Researcher: The target is a HEPN domain-containing protein from Anaerolineae.

Target sequence: MADSREIRQQELARLLLQKARQDLALVRNVGDSGAVADEIIGFHVQQAVEKVLKSVLTRLGVPYEFTHDLALLYQQIESAGVSVPISLEAVEGLTAFAVQFRYILYEEEPGFDRRVGAKLAEELIEWAHSVIERPVQPQDEEDSDAPGAFL

Starting minibinder: GDEEVEEAVEELIDIVLDALENGDYGGVTHSFLENDEVEIYDSRTGKAVRLPAELAIDIMLVIDDALMLSREELKEKLREYARRFRRRRR

Predicted complex (target, then binder):
Amino acid sequence: MADSREIRQQELARLLLQKARQDLALVRNVGDSGAVADEIIGFHVQQAVEKVLKSVLTRLGVPYEFTHDLALLYQQIESAGVSVPISLEAVEGLTAFAVQFRYILYEEEPGFDRRVGAKLAEELIEWAHSVIERPVQPQDEEDSDAPGAFL
Amino acid sequence: GDEEVEEAVEELIDIVLDALENGDYGGVTHSFLENDEVEIYDSRTGKAVRLPAELAIDIMLVIDDALMLSREELKEKLREYARRFRRRRR
Repeated sequence: MADSREIRQQELARLLLQKARQDLALVRNVGDSGAVADEIIGFHVQQAVEKVLKSVLTRLGVPYEFTHDLALLYQQIESAGVSVPISLEAVEGLTAFAVQFRYILYEEEPGFDRRVGAKLAEELIEWAHSVIERPVQPQDEEDSDAPGAFL
Repeated sequence: GDEEVEEAVEELIDIVLDALENGDYGGVTHSFLENDEVEIYDSRTGKAVRLPAELAIDIMLVIDDALMLSREELKEKLREYARRFRRRRR
């Protein structure tokens, strides 16, 4: 019997990445339009990155917490031995947009470069795709008979 | 059975709401099991619930949006996914 855990982990990872692609598609369709504020775009870039990081954690079999904290997710990926192709500082900067969007009560807004944000999300999505679609090493497949189920 | 799935979803609702009230980073995790289930576990209370993996995946995707939902909207959405899963399995 094929290992249902790996199949389901792959399934969820792909669905998360598909949702990340939808956030990026929204960002790209708005483009430079002045009808949408920069912080709204920043929020969707943050959402795309969050889903990317969760997608990779899912594929790696690493349980993640119910969280929007990008730094926590980033650190879990790196602790699993996988390098995220952007700095932790860049990830933390994106979290501020998610928090600021929810509490925007002021006229002052930090600038957000939509083109840089979209390019960053695209690069992370491409990276996550390569990670989640990476073939399983033959030795790892044979470990499926180990007592690895959490109980 | 259908009643067992409904009961599991009610337990899951309690786990998620408790975690959100105690902080975004509370120790609620998930594990895929060999019998095509997912176990969701809250380390702070020791509560655990098991769901069919198909249902659990749908729910986990919704929970990613949970911070944009009221508590009542979250409850109803999770119950809706349970009802949809049951209809698919009838």

Modeller: All structures and outcomes here are computed predictions, not measurements, and real binding may differ.

Researcher: After F32Y in the binder, does predicted binding go down?

Modeller: Yes, sharply. F32, on the binder's first strand, rests against target R5, R8, Q9 and L12. With tyrosine, the binder cannot be placed reliably, so there are no new contacts to trust. The added hydroxyl may lack room or a hydrogen-bond partner there. The starting design remains the template, the best design so far, on which each variant is built.

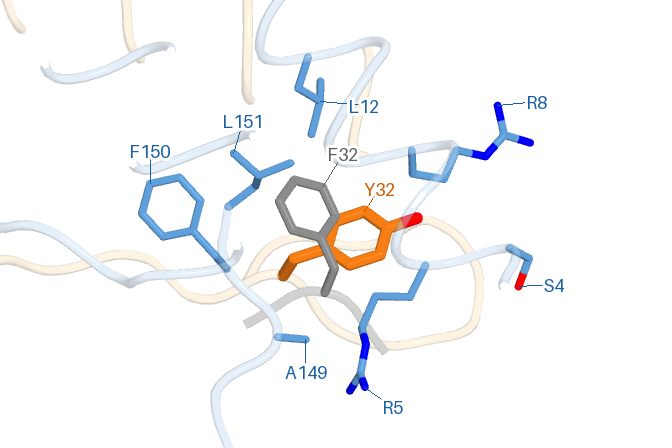
F32Y, with the old side chain in gray, the new one in orange, and target residues including S4, R5, R8 and L12 in blue. Only one of the repeated predictions is pictured each time, with dashes for its possible hydrogen bonds; a bond that most other predictions lack is treated as absent in the text.

Researcher: How does F32Q sort in the predictions: stronger binder, weaker binder or no change?

Modeller: A much weaker predicted binder, again with no dependable placement. Glutamine is flexible and polar, and probably cannot replace a flat, nonpolar ring against target L12 and the hydrocarbon stems of R5 and R8. The template keeps F32.

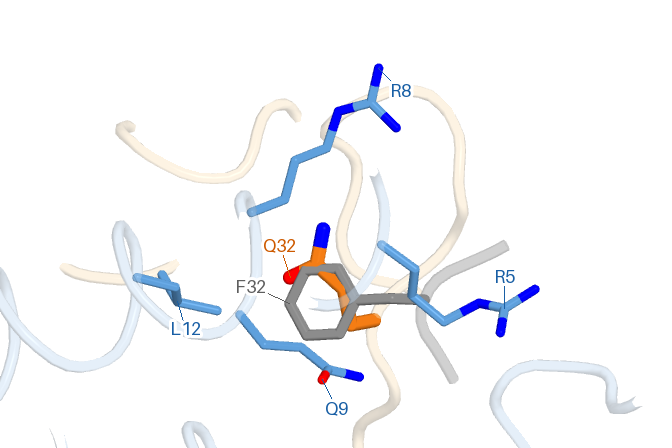
F32Q beside target R5, R8, Q9 and L12.

Researcher: Is the F32A variant an improvement?

Modeller: No, a large predicted regression. The modelled complex is too uncertain to read, but a methyl group would hardly fill the space beside target R5, R8, Q9 and L12. Since larger, more polar and smaller replacements all fare badly, I infer that this site suits both the shape and the nonpolar character of phenylalanine. F32 stays.

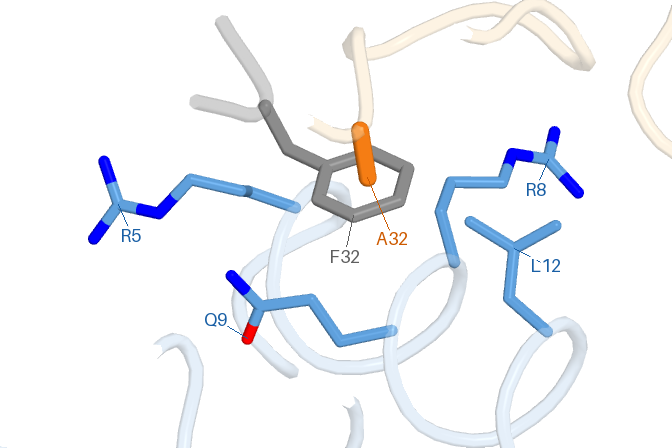
F32A with target R5, R8, Q9 and L12.

Researcher: Does G26A make this a weaker binder?

Modeller: No, predicted binding is about unchanged. This binder loop position only grazes target E65, as either glycine or alanine, so the added methyl finds little to do. Neighbouring binder Y25 loses its packing against target D69 at no evident cost. The edit is not carried forward.

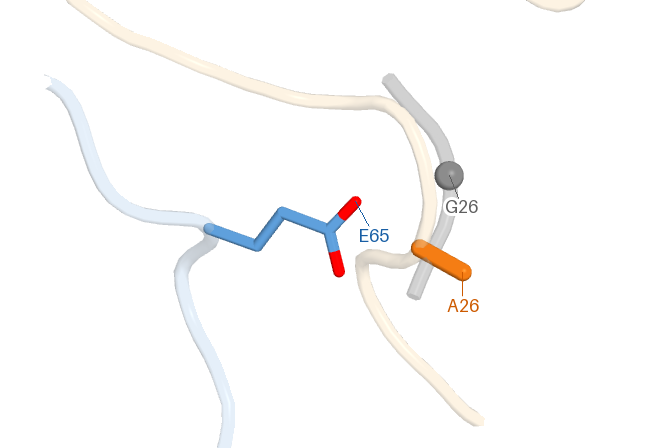
G26A near target E65.

Researcher: Is binding preserved in the N35S variant?

Modeller: Yes, essentially preserved in the prediction. Neither residue at this loop position makes lasting contact with the target. Elsewhere, binder H30 and M60 gain contact with target F66, while binder Y25 stops packing against target T67 and D69. These shifts bring no net benefit, and the template keeps N35.

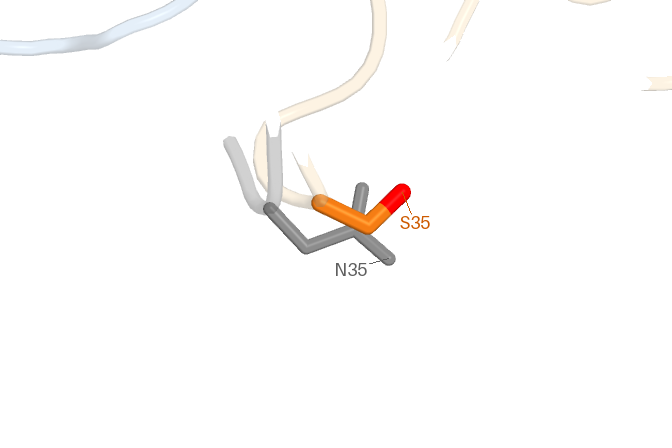
N35S, with no target residue close enough to be drawn.

Researcher: With Y25L, does binding to the target drop?

Modeller: No, it is predicted to rise. Y25, in a binder loop, lies against target T67 and D69 and hydrogen-bonds to D69. Leucine gives those up and settles against target F66, while binder M60 shifts from target L12 to F66 too. Gathering nonpolar side chains around that ring plausibly pays more than a hydrogen bond for which water competes. Y25L joins the template.

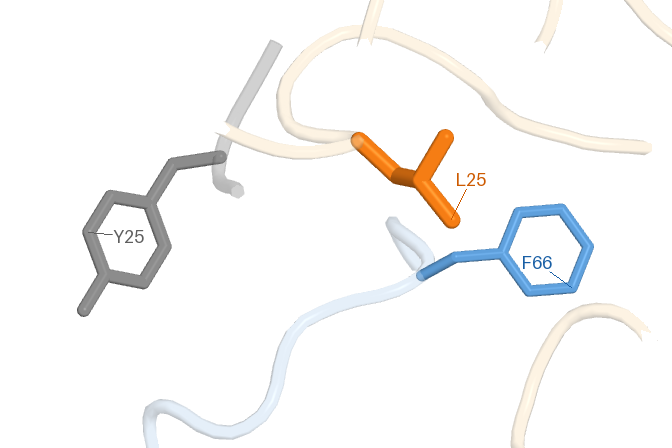
Y25L beside target F66, with the old binder laid onto the new pose.

Researcher: Where does D36Y fall: stronger, weaker or no change?

Modeller: Far weaker, by prediction. D36, on the binder's second strand, forms a salt bridge with target R8, the arginine that binder F32, A53 and I57 also lean on. The tyrosine variant yields no credible bound arrangement. Losing the charge, adding bulk, or both could upset that cluster. The template keeps D36.

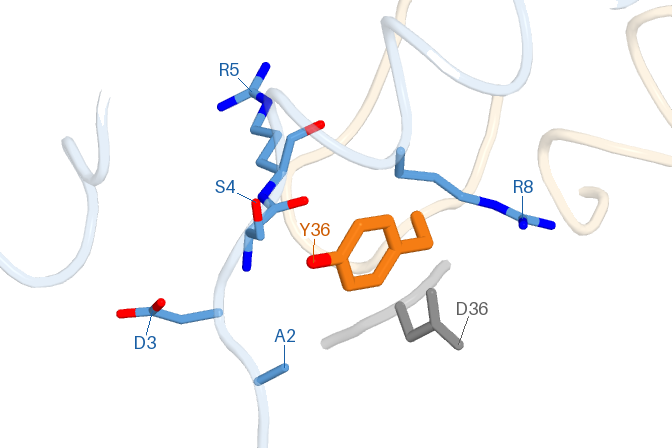
D36Y with target A2, D3, S4, R5 and R8.

Researcher: Does H30Q improve binding?

Modeller: No, it is a large predicted regression. H30, on the binder's first strand, sits against target Y64. Glutamine keeps that contact, reaches target F66 and makes a backbone-to-backbone hydrogen bond with Y64. Binder S31 and L67 also pick up target P63 and R102, respectively. However, packing is lost between binder F32 and target R8, binder E34 and target R5, and binder I57 and target E11. A looser fit on that target helix may outweigh the gains. The edit is dropped.

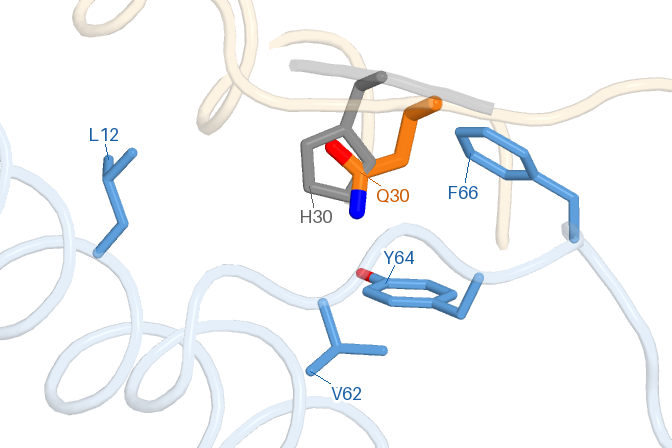
H30Q among target L12, V62, Y64 and F66.

Researcher: Does L67V weaken the binder?

Modeller: No, computed binding is about the same. L67, on the binder's second helix, touches target H68 in this template. The shorter valine touches target R102 instead, and binder D64 loses its packing against target K54. Either nonpolar side chain seems acceptable here, and the template retains leucine.

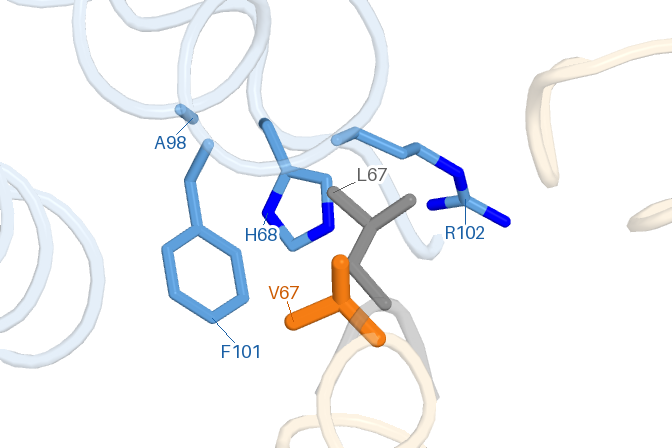
L67V with target H68, A98, F101 and R102.

Researcher: Does binding hold up with E54S?

Modeller: Yes, it is expected to be essentially preserved. E54, on the binder's second helix, only brushes target R8, and serine does likewise. The glutamate makes no steady salt bridge, which may be why its charge is dispensable. Binder L67 gains contact with target R102, without an overall benefit. The template is unchanged.

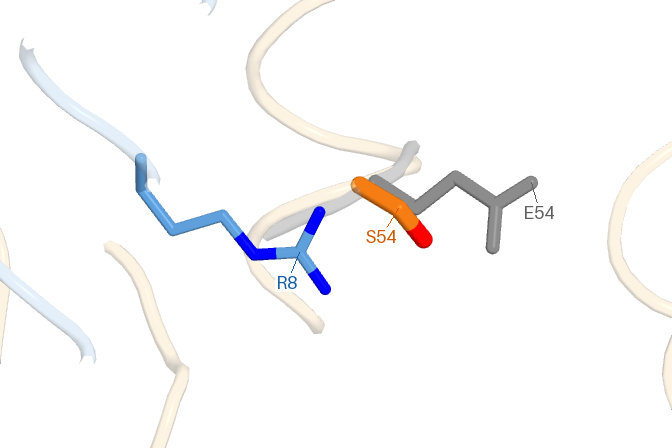
E54S near target R8.

Researcher: After Y41W, does binding go down?

Modeller: No, predicted binding goes up. Position 41 is on the binder's second strand, and neither ring has a persistent contact with the target. What does appear is a hydrogen bond from binder T29 to the backbone of target Y64. Tryptophan might influence how the binder's strands sit, but its own contacts do not explain the gain. Y41W joins Y25L in the template.

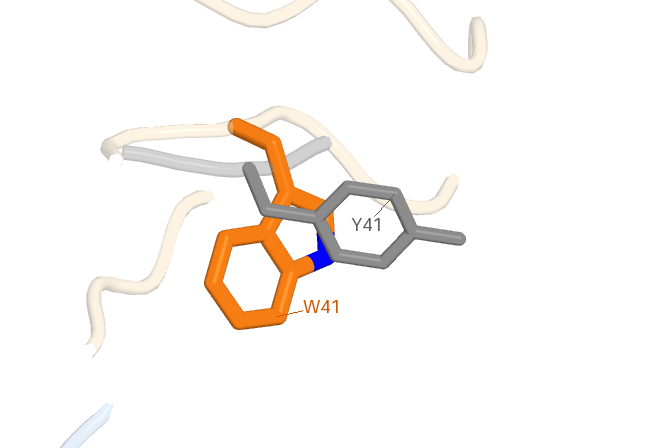
Y41W, with no target residue near enough to show.

Researcher: On this template, is H30Q stronger, weaker or no different?

Modeller: Weaker in the prediction. Here binder H30 lies against target P63 and Y64 and hydrogen-bonds to the Y64 backbone. Glutamine again contacts target Y64 and F66 and pairs backbone to backbone with Y64. Binder T29 trades its hydrogen bond to Y64 for simple packing, and binder E34 loses a backbone hydrogen bond with target S4. On both templates glutamine disturbs contacts further off, suggesting that histidine helps position the strand and the loop after it. H30 stays.

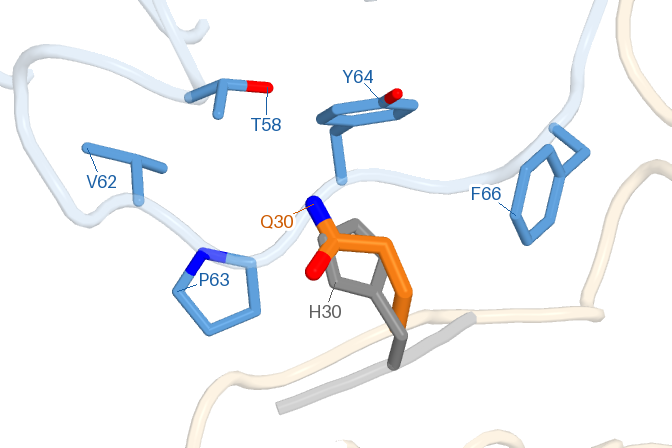
H30Q with target T58, V62, P63, Y64 and F66.

Researcher: Does the D65E variant represent an improvement?

Modeller: No, modelled binding is neither better nor worse. D65, on the binder's second helix, forms salt bridges with target K19 and K51. The longer glutamate keeps only the K19 bridge, so an acid near these lysines seems to tolerate some change in reach. The template keeps aspartate.

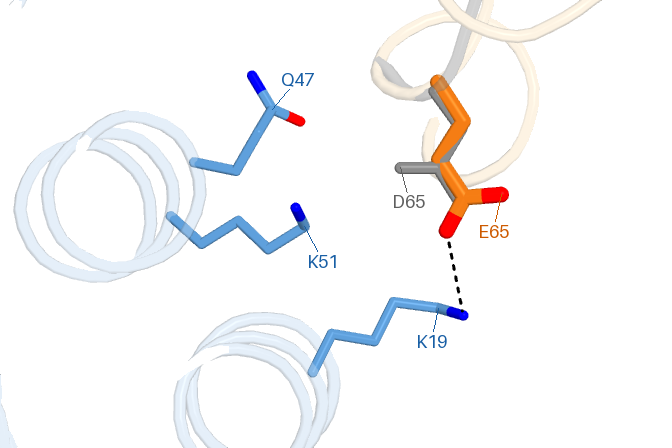
D65E beside target K19, Q47 and K51.

Researcher: Does D64V make it a weaker binder?

Modeller: No, a stronger one, as predicted. D64, also on the binder's second helix, makes a salt bridge with target K54, hydrogen-bonds to target Y64 and touches target F66, but it sits close to the like charge of target E50. Valine instead nestles against target L16 and K51. Binder H30 gains contact with target F66, while binder D65 comes near another acid, target D23. Relief from the E50 repulsion, along with nonpolar packing, probably outweighs the lost polar bonds. D64V enters the template.

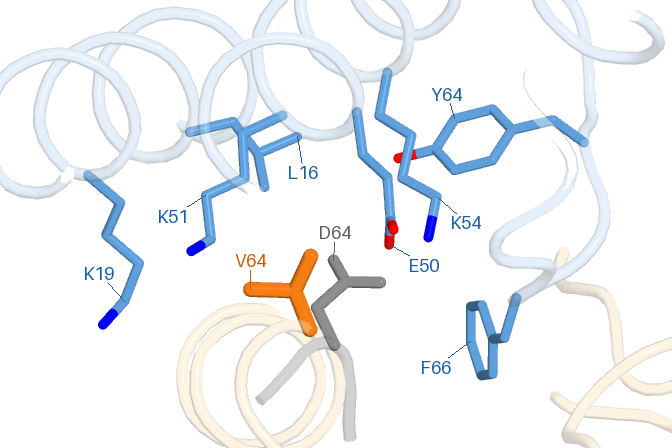
D64V among target L16, K19, E50, K51, K54, Y64 and F66.

Researcher: Is binding preserved with L33I?

Modeller: No, predicted binding is greatly reduced. L33, on the binder's first strand, has only glancing contact with target S4 and R5, yet the isoleucine variant has no trustworthy placement. Those contacts do not explain so large an effect. Branching closer to the backbone might disturb the fold beside binder F32, but that is conjecture. L33 stays.

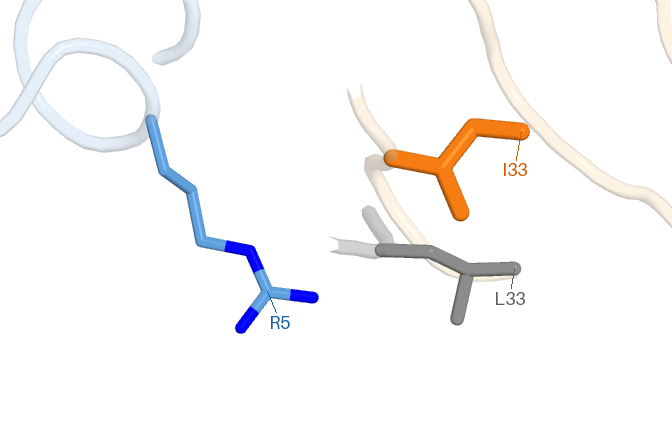
L33I near target R5.

Researcher: Which design comes out best overall?

Modeller: The one carrying Y25L, Y41W and D64V. It is predicted to bind far better than the starting design, and its interface is modelled with confidence.

Final sequence: GDEEVEEAVEELIDIVLDALENGDLGGVTHSFLENDEVEIWDSRTGKAVRLPAELAIDIMLVIVDALMLSREELKEKLREYARRFRRRRR

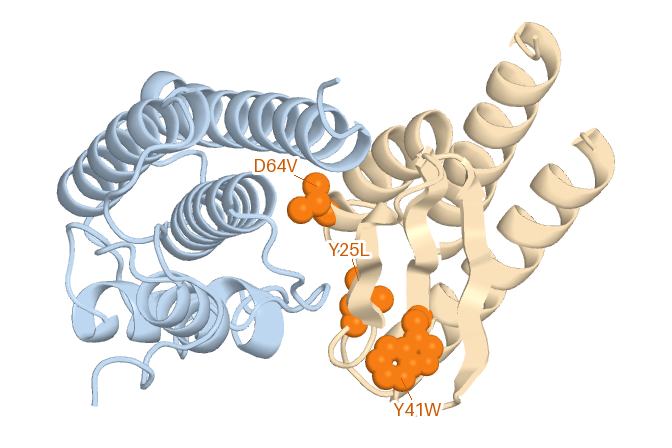
The whole final complex, with the target in pale blue, the binder in pale orange and the side chains changed by Y25L, Y41W and D64V as orange spheres.

Researcher: What does this target want from a binder?

Modeller: The predictions favor a nonpolar face supported by well-placed acids. Against the target helix carrying R5, R8 and L12, they favor phenylalanine at binder position 32, accompanied by A53, I57 and L61. Binder E34 and D36 supply the charges that pair with target R5 and R8.

Around target F66, they favor a nonpolar cluster of binder L25, V28, I40, M60 and I63, with binder T29 and H30 engaging target Y64 nearby. Binder position 64 does better with valine than with an aspartate beside target E50, whereas position 65 accepts either acid opposite target K19. Binder L67 and M68 extend the nonpolar surface to target F43, and valine is tolerated at 67. Tryptophan is favored at binder position 41, apparently indirectly.

The predictions argue against tyrosine, glutamine or alanine at binder position 32, tyrosine at 36, glutamine at 30 and isoleucine at 33, even where the swap looks conservative or adds local contacts. The edits at the binder's fringe, G26A, N35S and E54S, make little computed difference.